# Swaps in a minibinder against a HAD-IA family hydrolase

The binder covered a mostly helical patch of a HAD-IA family hydrolase from Eubacteriales, where aromatic and aliphatic side chains lay among charged ones. Every structure and binding effect described here was computed, not measured.

Target sequence: MKKYHAVLFDLDGTLVDSQRGILFCFEKTFSHFGITLNENQLRRYLGPPLRESFAEHLPAEQVEEAVTLYRDWYDQYGIAMSSPFEGVREMLNTLKEHQIITAVATSKTRTVAQKVLDYFDLSRYFDVIQGASEDRTLDTKTAVMQAVLADDALKGCTAVMVGDREHDLTGAKNCGIDAVGCTYGYAQPGELEAGETVYLAKSPEDLTSWLLDFCFGKGEMER

Starting binder, 64 residues: PLSPEQREILREIARFYIRLFAGDDPEEIAEFMAEVDQVESFEEFLELLRRFEREQERRARERQ

In silico complex, binder last:
Amino acid sequence: MKKYHAVLFDLDGTLVDSQRGILFCFEKTFSHFGITLNENQLRRYLGPPLRESFAEHLPAEQVEEAVTLYRDWYDQYGIAMSSPFEGVREMLNTLKEHQIITAVATSKTRTVAQKVLDYFDLSRYFDVIQGASEDRTLDTKTAVMQAVLADDALKGCTAVMVGDREHDLTGAKNCGIDAVGCTYGYAQPGELEAGETVYLAKSPEDLTSWLLDFCFGKGEMER
Amino acid sequence: PLSPEQREILREIARFYIRLFAGDDPEEIAEFMAEVDQVESFEEFLELLRRFEREQERRARERQ
């Protein structure tokens, strides 16, 4: 049954395999502050906002310094270490051919998200690209998603959120929209199954098939 | 082309990545660490990491 006119995507762990760069940048930044985390601890930070992640280990007065250091490392090395997940470019091209409205809603700053998408020549697939703001007025996944949903491009659209972590599912719930979980991303075992989803996609190919079954494009059959 | 400083930073990143994901197998770590020292370009860096990832996937399947 076709239900959705627009799709919101998280970036890291959903569209782009950014694990190498993110883990490196967290390790380098925590090490600057004398903190060593193991793989399981570092992997928890693939997706959540940087300030929340650093606040778990650093006093409040050091969090902004950590964010600055992290972003400097990421800008120099992190983006280039990333790649789109296999099948994502084909998925986005297919959605565009069907005139399905698409957007990015990421915990990354919009500026960094734009750089990542431009680097991989993916920006052209999206009607809206939104992320955290530099001035911190958009500082949560919920706030970022609300900004996407308020954009003129999504007016009158029923939307679905696609993400790979629990904060994507929580953001969707807070915004009153359905969520699809991507098990091929960075979730811990059982993480997505414990949340509220309408589907769990095992790969970008599986996700594409589901989106084509449930999403309407401009000019497709209406009921 | 990479500067000597850039090459060493990419090698540091590769060493971190290998140590993080290879577990505690000293022979596996040593094999890939020797290859890290041969990295001269960004393309070689990415190919080393991709090959390492494929090897980790292969070894995981064989342990099942």
């Amino acid at each position: 049954m076709k239900k959705y006119h627009a799709v919101l995507f998280d970036l890291d762990g959903t569209l782009v395999d950014s694990q190498r760069g993110i883990l490196f940048c967290f390790e380098k930044t925590f090490s600057h502050f004398g903190i060593t985390l193991n793989e399981n601890q570092l992997r928890r930070y693939l997706g959540p906002p940087l300030r929340e992640s650093f606040a778990e280990h650093l006093p409040a007065e050091q969090v902004e310094e950590a964010v600055t250091l992290y972003r400097d490392w990421y800008d120099q090395y992190g983006i280039a270490m990333s790649s789109p997940f296999e099948g994502v470019r084909e998925m986005l091209n297919t959605l565009k051919e069907h005139q399905i409205i698409t957007a990015v809603a990421t915990s990354k700053t919009r500026t960094v998200a734009q750089k990542v998408l431009d680097y991989f020549d993916l920006s052209r697939y999206f009607d809206v690209i939104q992320g955290a703001s530099e001035d911190r007025t958009l500082d949560t996944k919920t706030a970022v998603m609300q900004a996407v949903l308020a954009d003129d491009a999504l007016k009158g659209c029923t939307a679905v959120m696609v993400g790979d972590r629990e904060h994507d599912l929580t953001g969707a719930k807070n915004c009153g929209i359905d969520a699809v979980g991507c098990t091929y991303g960075y979730a811990q075992p059982g993480e997505l199954e414990a949340g509220e989803t309408v589907y769990l996609a095992k790969s970008p190919e599986d996700l594409t098939s589901w989106l084509l079954d449930f999403c309407f494009g401009k000019g497709e059959m209406e009921r | 082309p990479l500067s000597p400083e850039q090459r060493e930073i990419l090698r540091e990143i590769a060493r971190f990545y290998i140590r993080l994901f290879a577990g505690d197998d000293p022979e596996e770590i040593a094999e890939f660490m020797a290859e890290v020292d041969q990295v001269e370009s960004f393309e070689e860096f990415l190919e080393l990491l991709r090959r390492f990832e494929r090897e980790q996937e292969r070894r995981a399947r064989e342990r099942q």

From binder helix 1, I9, I13 and F16 covered target L23, F24, E27, Y77 and M81, while binder Y17 met target R20. From helix 3, F42 and F45 touched target A80 and M81, and binder L49 and E53 engaged target R20. Each trial made swaps in the working design, the best binder up to that point, and was compared with it.

## Trial 1: I9L+F21Y+E53L

The I9L+F21Y+E53L swaps reduced predicted affinity. Binder I9 had rested on target Y77, F21 on target Q19, L23 and E39, and E53 had formed a salt bridge with target R20. The variant could not be placed reliably. Leucine cannot keep that bridge, but any of the swaps could have been responsible.

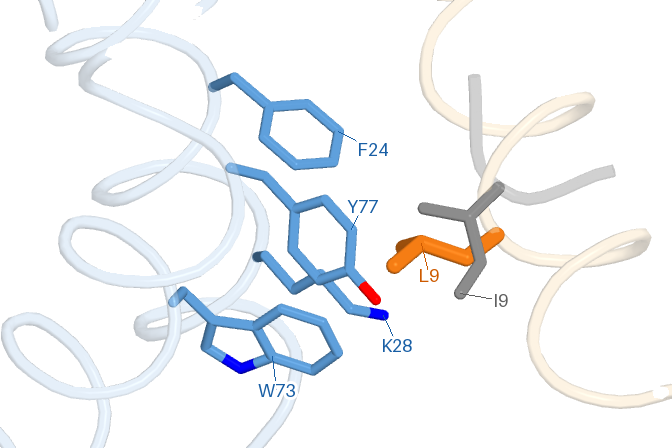
I9L is shown with the old side chain in gray, the new one in orange, and target F24, K28, W73 and Y77 in blue. Throughout, dashed lines are the polar contacts of just the one model drawn; a bond that most other predictions lack is treated as absent in the text.

## Trial 2: F16R+E53N

The F16R+E53N variant was expected to bind less tightly than the working design. Binder F16 had lain against target L23, F24 and E27. Arginine brought charge to that largely nonpolar spot, while asparagine removed the charge paired with target R20. Either might explain why no dependable pose emerged.

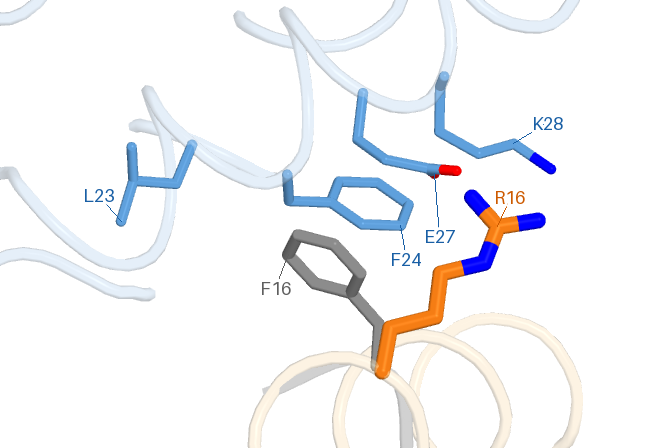
F16R is shown near target L23, F24, E27 and K28, with the variant laid onto the earlier pose.

## Trial 3: F45Q+L46Y+E53Y

For F45Q+L46Y+E53Y, modelled binding worsened. Binder F45 had contacted target M81, L46 had grazed target A80, and E53 had paired with target R20. The variant's placement was uncertain, so lost packing, added bulk and the missing salt bridge all remained possible causes.

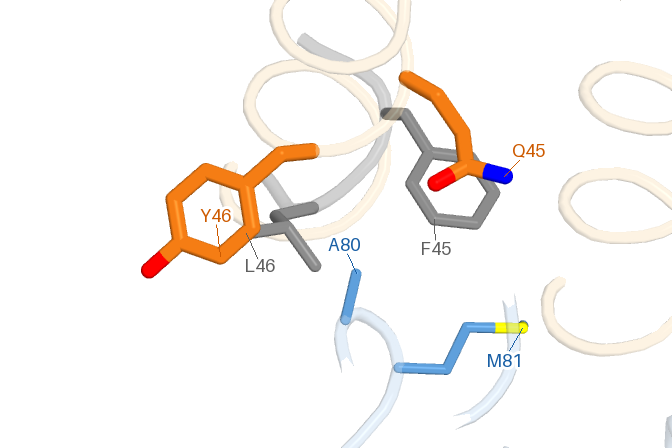
L46Y and F45Q are shown with target A80 and M81.

## Trial 4: E28Q

E28Q left predicted binding essentially unchanged and was not kept. Neither side chain at this position in binder helix 2 made lasting contact with the target, which probably made the charge unimportant.

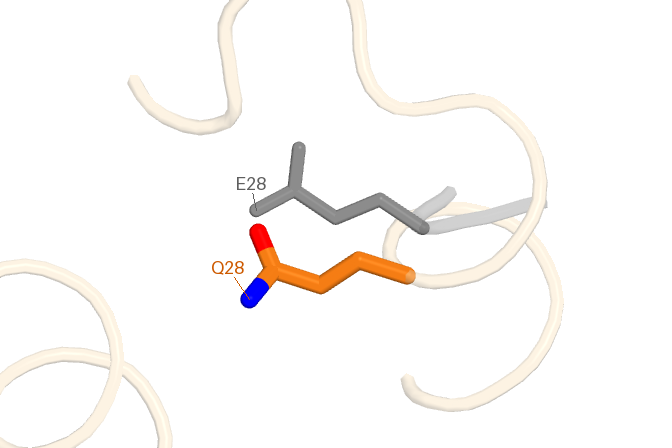
E28Q is shown with no target residue close enough to draw.

## Trial 5: F16Q

The F16Q form of the binder was predicted to grip the target less tightly. Replacing the ring that had covered target L23, F24 and E27 was enough to leave the binder without a convincing pose. A polar amide presumably made a poor partner for the target's leucine and phenylalanine.

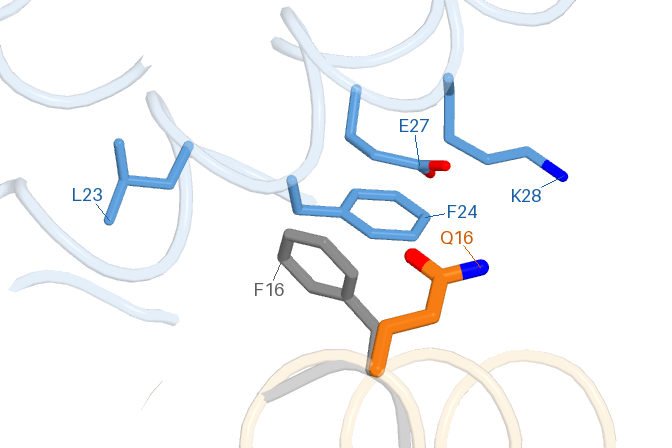
F16Q is shown near target L23, F24, E27 and K28, with the variant overlaid on the earlier pose.

## Trial 6: I9V+F42M

The I9V+F42M swaps enhanced predicted affinity and were carried forward. Binder V9 still sat against target Y77, and M42 against target A80. The smaller valine or the flexible methionine may have fitted better, though neither was tested alone. The gain came even though binder R50 now lay near target R20, another positive charge.

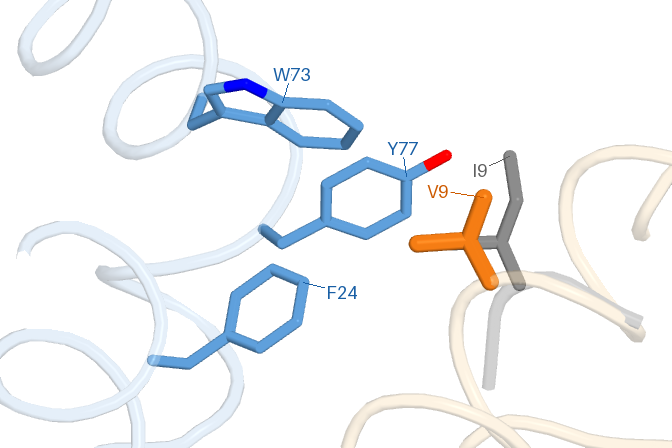
I9V is shown with target F24, W73 and Y77.

## Trial 7: E12K

Taken alone, E12K was expected to make the working design bind less tightly. Binder E12 had formed a salt bridge with target K28, and the variant had no trustworthy pose. Reversing the charge likely turned attraction into repulsion.

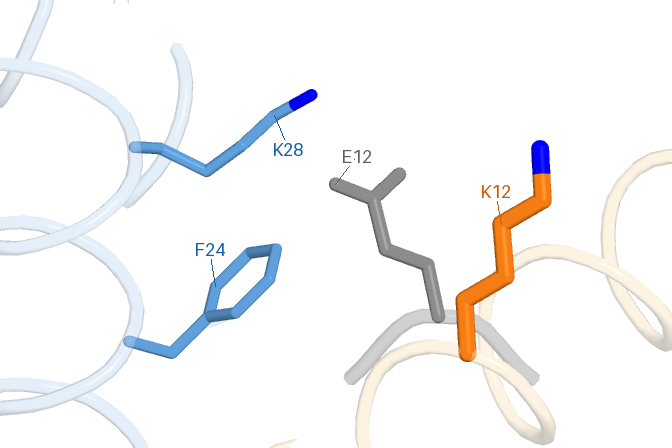
E12K is shown with target F24 and K28.

## Trial 8: V9L+M42E+R50L

With V9L+M42E+R50L, computed binding worsened. Binder V9 and M42 had touched target Y77 and A80, and R50 had sat near target R20. Although that like-charge pairing was gone, the variant could not be positioned reliably. Glutamate may have suited the target's alanine poorly, and leucine at binder position 9 again featured in a setback, but neither effect was isolated.

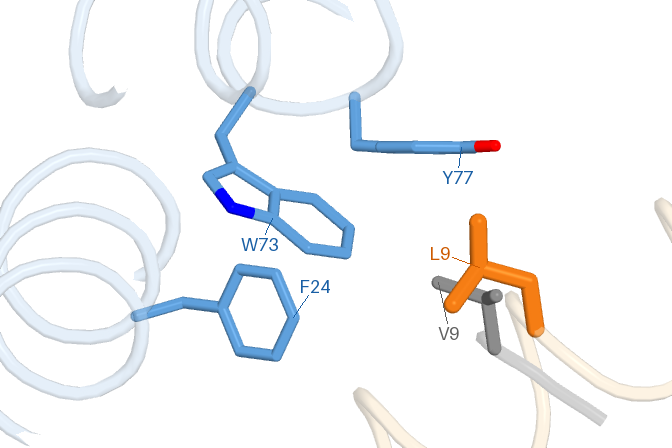
V9L is shown with target F24, W73 and Y77.

## Trial 9: P1G+F16L

P1G+F16L weakened predicted binding. Binder P1, in a loop, had no regular partner, whereas F16 had contacted target L23, F24, E27 and L42. F16L was therefore the likelier reason the pose became uncertain, suggesting that the site needed the ring's size or shape as well as its hydrophobicity.

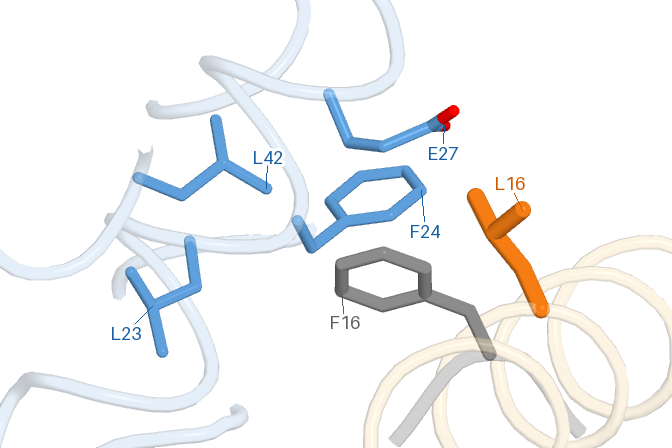
F16L is shown with target L23, F24, E27 and L42.

## Trial 10: L10K+L49F

The L10K+L49F form gripped the target less tightly in the prediction. Binder L10 had leaned on target Y77, and L49 on target R20. With no clear pose for the variant, the new charge in helix 1 and the added bulk in helix 3 were both plausible causes.

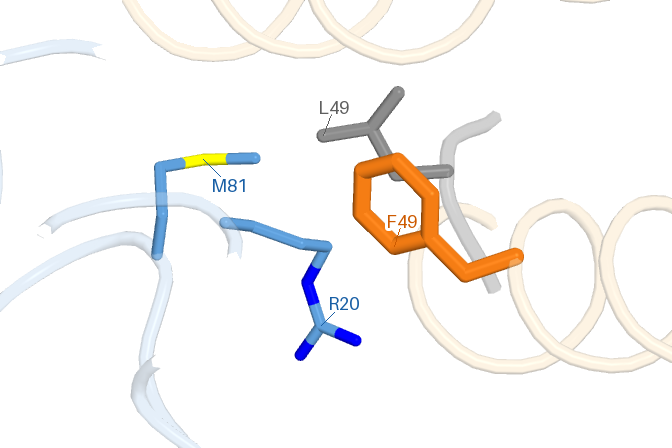
L49F is shown with target R20 and M81.

## Trial 11: L10N

The L10N swap greatly enhanced predicted affinity and entered the working design. Where binder L10 had touched target Y77, N10 touched target M81. Binder F45 lost its contact with that methionine, and binder E53 came near the similarly charged target D17. A compact, neutral polar residue may have let the helices settle differently, but these contacts did not explain so large a gain.

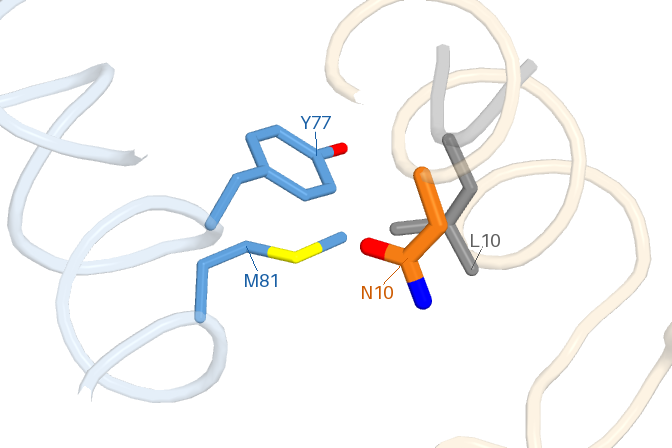
L10N is shown with target Y77 and M81.

## Trial 12: L48V

The L48V variant was expected to bind about as tightly as the working design and was not kept. Neither side chain at this helix 3 position engaged the target steadily, yet the pose shifted. Binder R19 gained a salt bridge to target E27, and binder L20 and F21 reached target R20. Meanwhile, binder E12, F16 and F21 lost contact with target F24, L42 and L23, respectively, perhaps offsetting the gains.

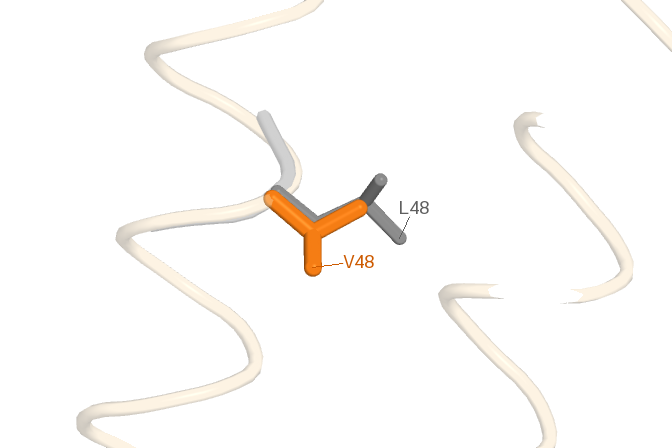
L48V is shown with the old binder laid onto the new pose and no target residue near enough to draw.

## Trial 13: R50Y

For R50Y, modelled binding worsened sharply. Binder R50, in helix 3, had only brushed target R20, and tyrosine made no persistent contact. The contacts did not account for a loss of this size.

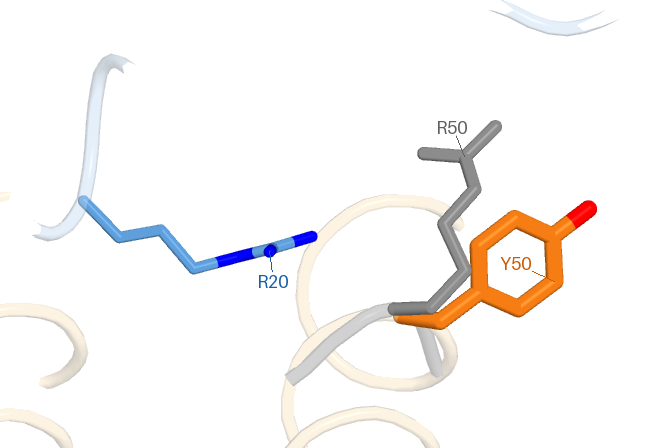
R50Y is shown with target R20.

## Trial 14: F16N

F16N greatly weakened predicted binding. The ring that had met target L23, F24, E27 and L42 gave way to a short polar side chain, and no reliable pose remained. Together with the arginine, glutamine and leucine variants, this suggested that the site depended on broad aromatic packing.

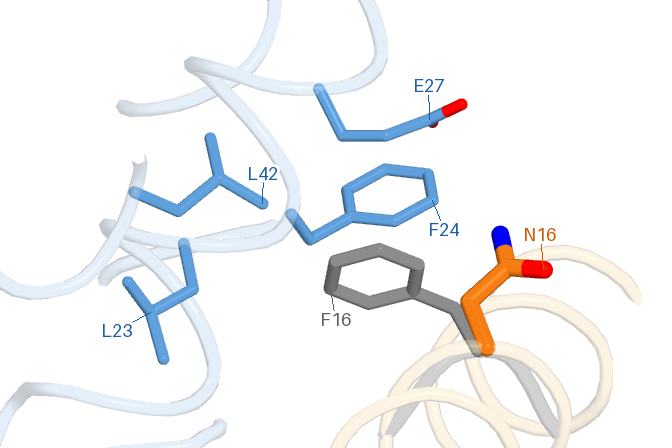
F16N is shown near target L23, F24, E27 and L42, with the variant laid onto the earlier pose.

## Trial 15: Q6E+I18V+G23A

The Q6E+I18V+G23A form was predicted to grip the target more tightly and became the working design. Binder position 6 only skimmed target Y77 before and after, while binder positions 18 (helix 1) and 23 (a loop) had no consistent partner.

The pose moved, however. Binder Y17 reached target M81, R19 bridged to target E27, and L20 traded target E39 for target R20. Binder E12 and F16 lost contact with target F24 and L42, respectively. The benefit may thus have been indirect, and no single swap could be credited.

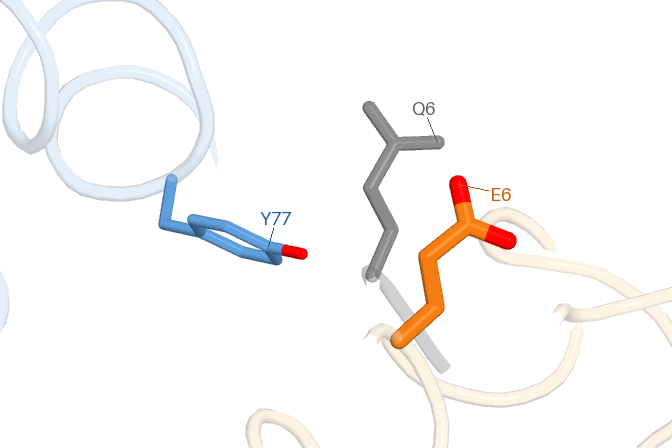
Q6E is shown with target Y77, with the old binder laid onto the new pose.

## Trial 16: E28L

The E28L swap was roughly neutral for predicted affinity and was not adopted. Leucine, like glutamate, found no steady target partner from binder helix 2. Binder E53 no longer lay near target D17, but separating these negative charges brought no evident benefit.

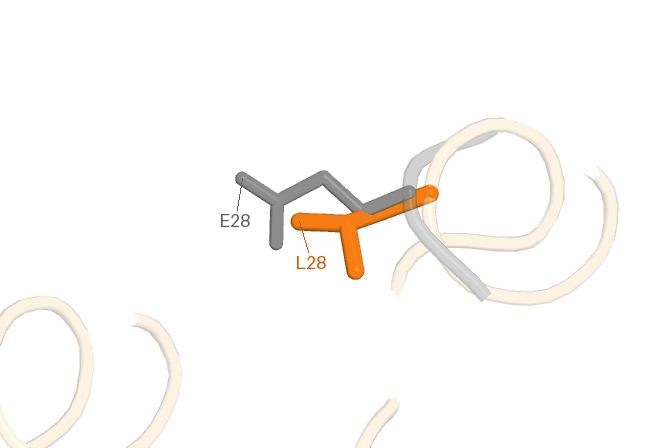
E28L is shown with no target residue within drawing range.

## Trial 17: R15S+E28L

The R15S+E28L variant was expected to bind about as tightly as the working design, which stayed in place. Neither binder position held a target contact before or after, consistent with both charges being dispensable.

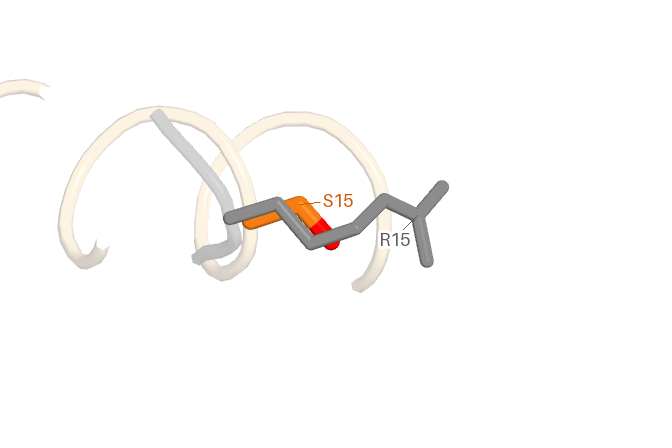
R15S is shown with no target residue close enough to appear.

## The final design

The best design came from trial 15 and carried Q6E+I9V+L10N+I18V+G23A+F42M. It was predicted to bind far better than the starting binder, and its interface was modelled with confidence.

Final sequence: PLSPEEREVNREIARFYVRLFAADDPEEIAEFMAEVDQVESMEEFLELLRRFEREQERRARERQ

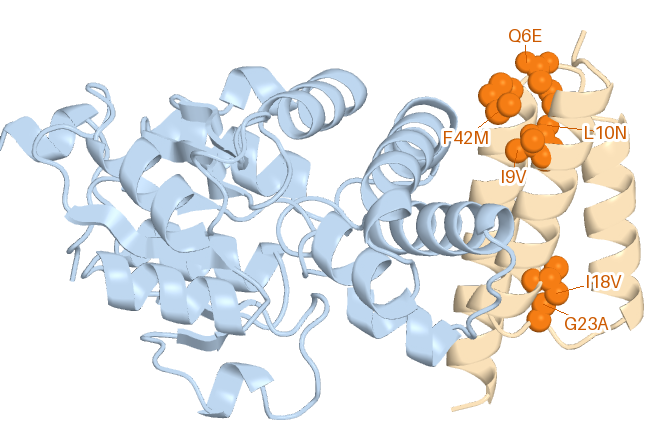
The whole final complex is shown with the target in pale blue, the binder in pale orange, and side chains that differ from the start as orange spheres.

## What this target wants from a binder

The predictions favored a nonpolar face on binder helix 1. Phenylalanine at position 16, against target L23 and F24, had the strongest support. Binder V9 supplied a small hydrophobic side chain for target W73 and Y77, and binder I13, never varied, covered target F24, Y77 and M81. Binder Y17, L20 and F21 gathered around target R20. From helix 3, nonpolar M42 and L46 met target Y77 and A80. At binder position 10, asparagine was strongly preferred to leucine.

Complementary charges bordered this face, with binder E12, R19 and E53 pairing with target K28, E27 and R20, respectively. The predictions argued against replacing binder F16, reversing the charge of E12, or putting tyrosine at position 50. Variants lacking binder E53 or carrying leucine at position 9 also fared worse, though always alongside other swaps. Binder positions 15, 28 and 48 tolerated the swaps tried, without a predicted gain.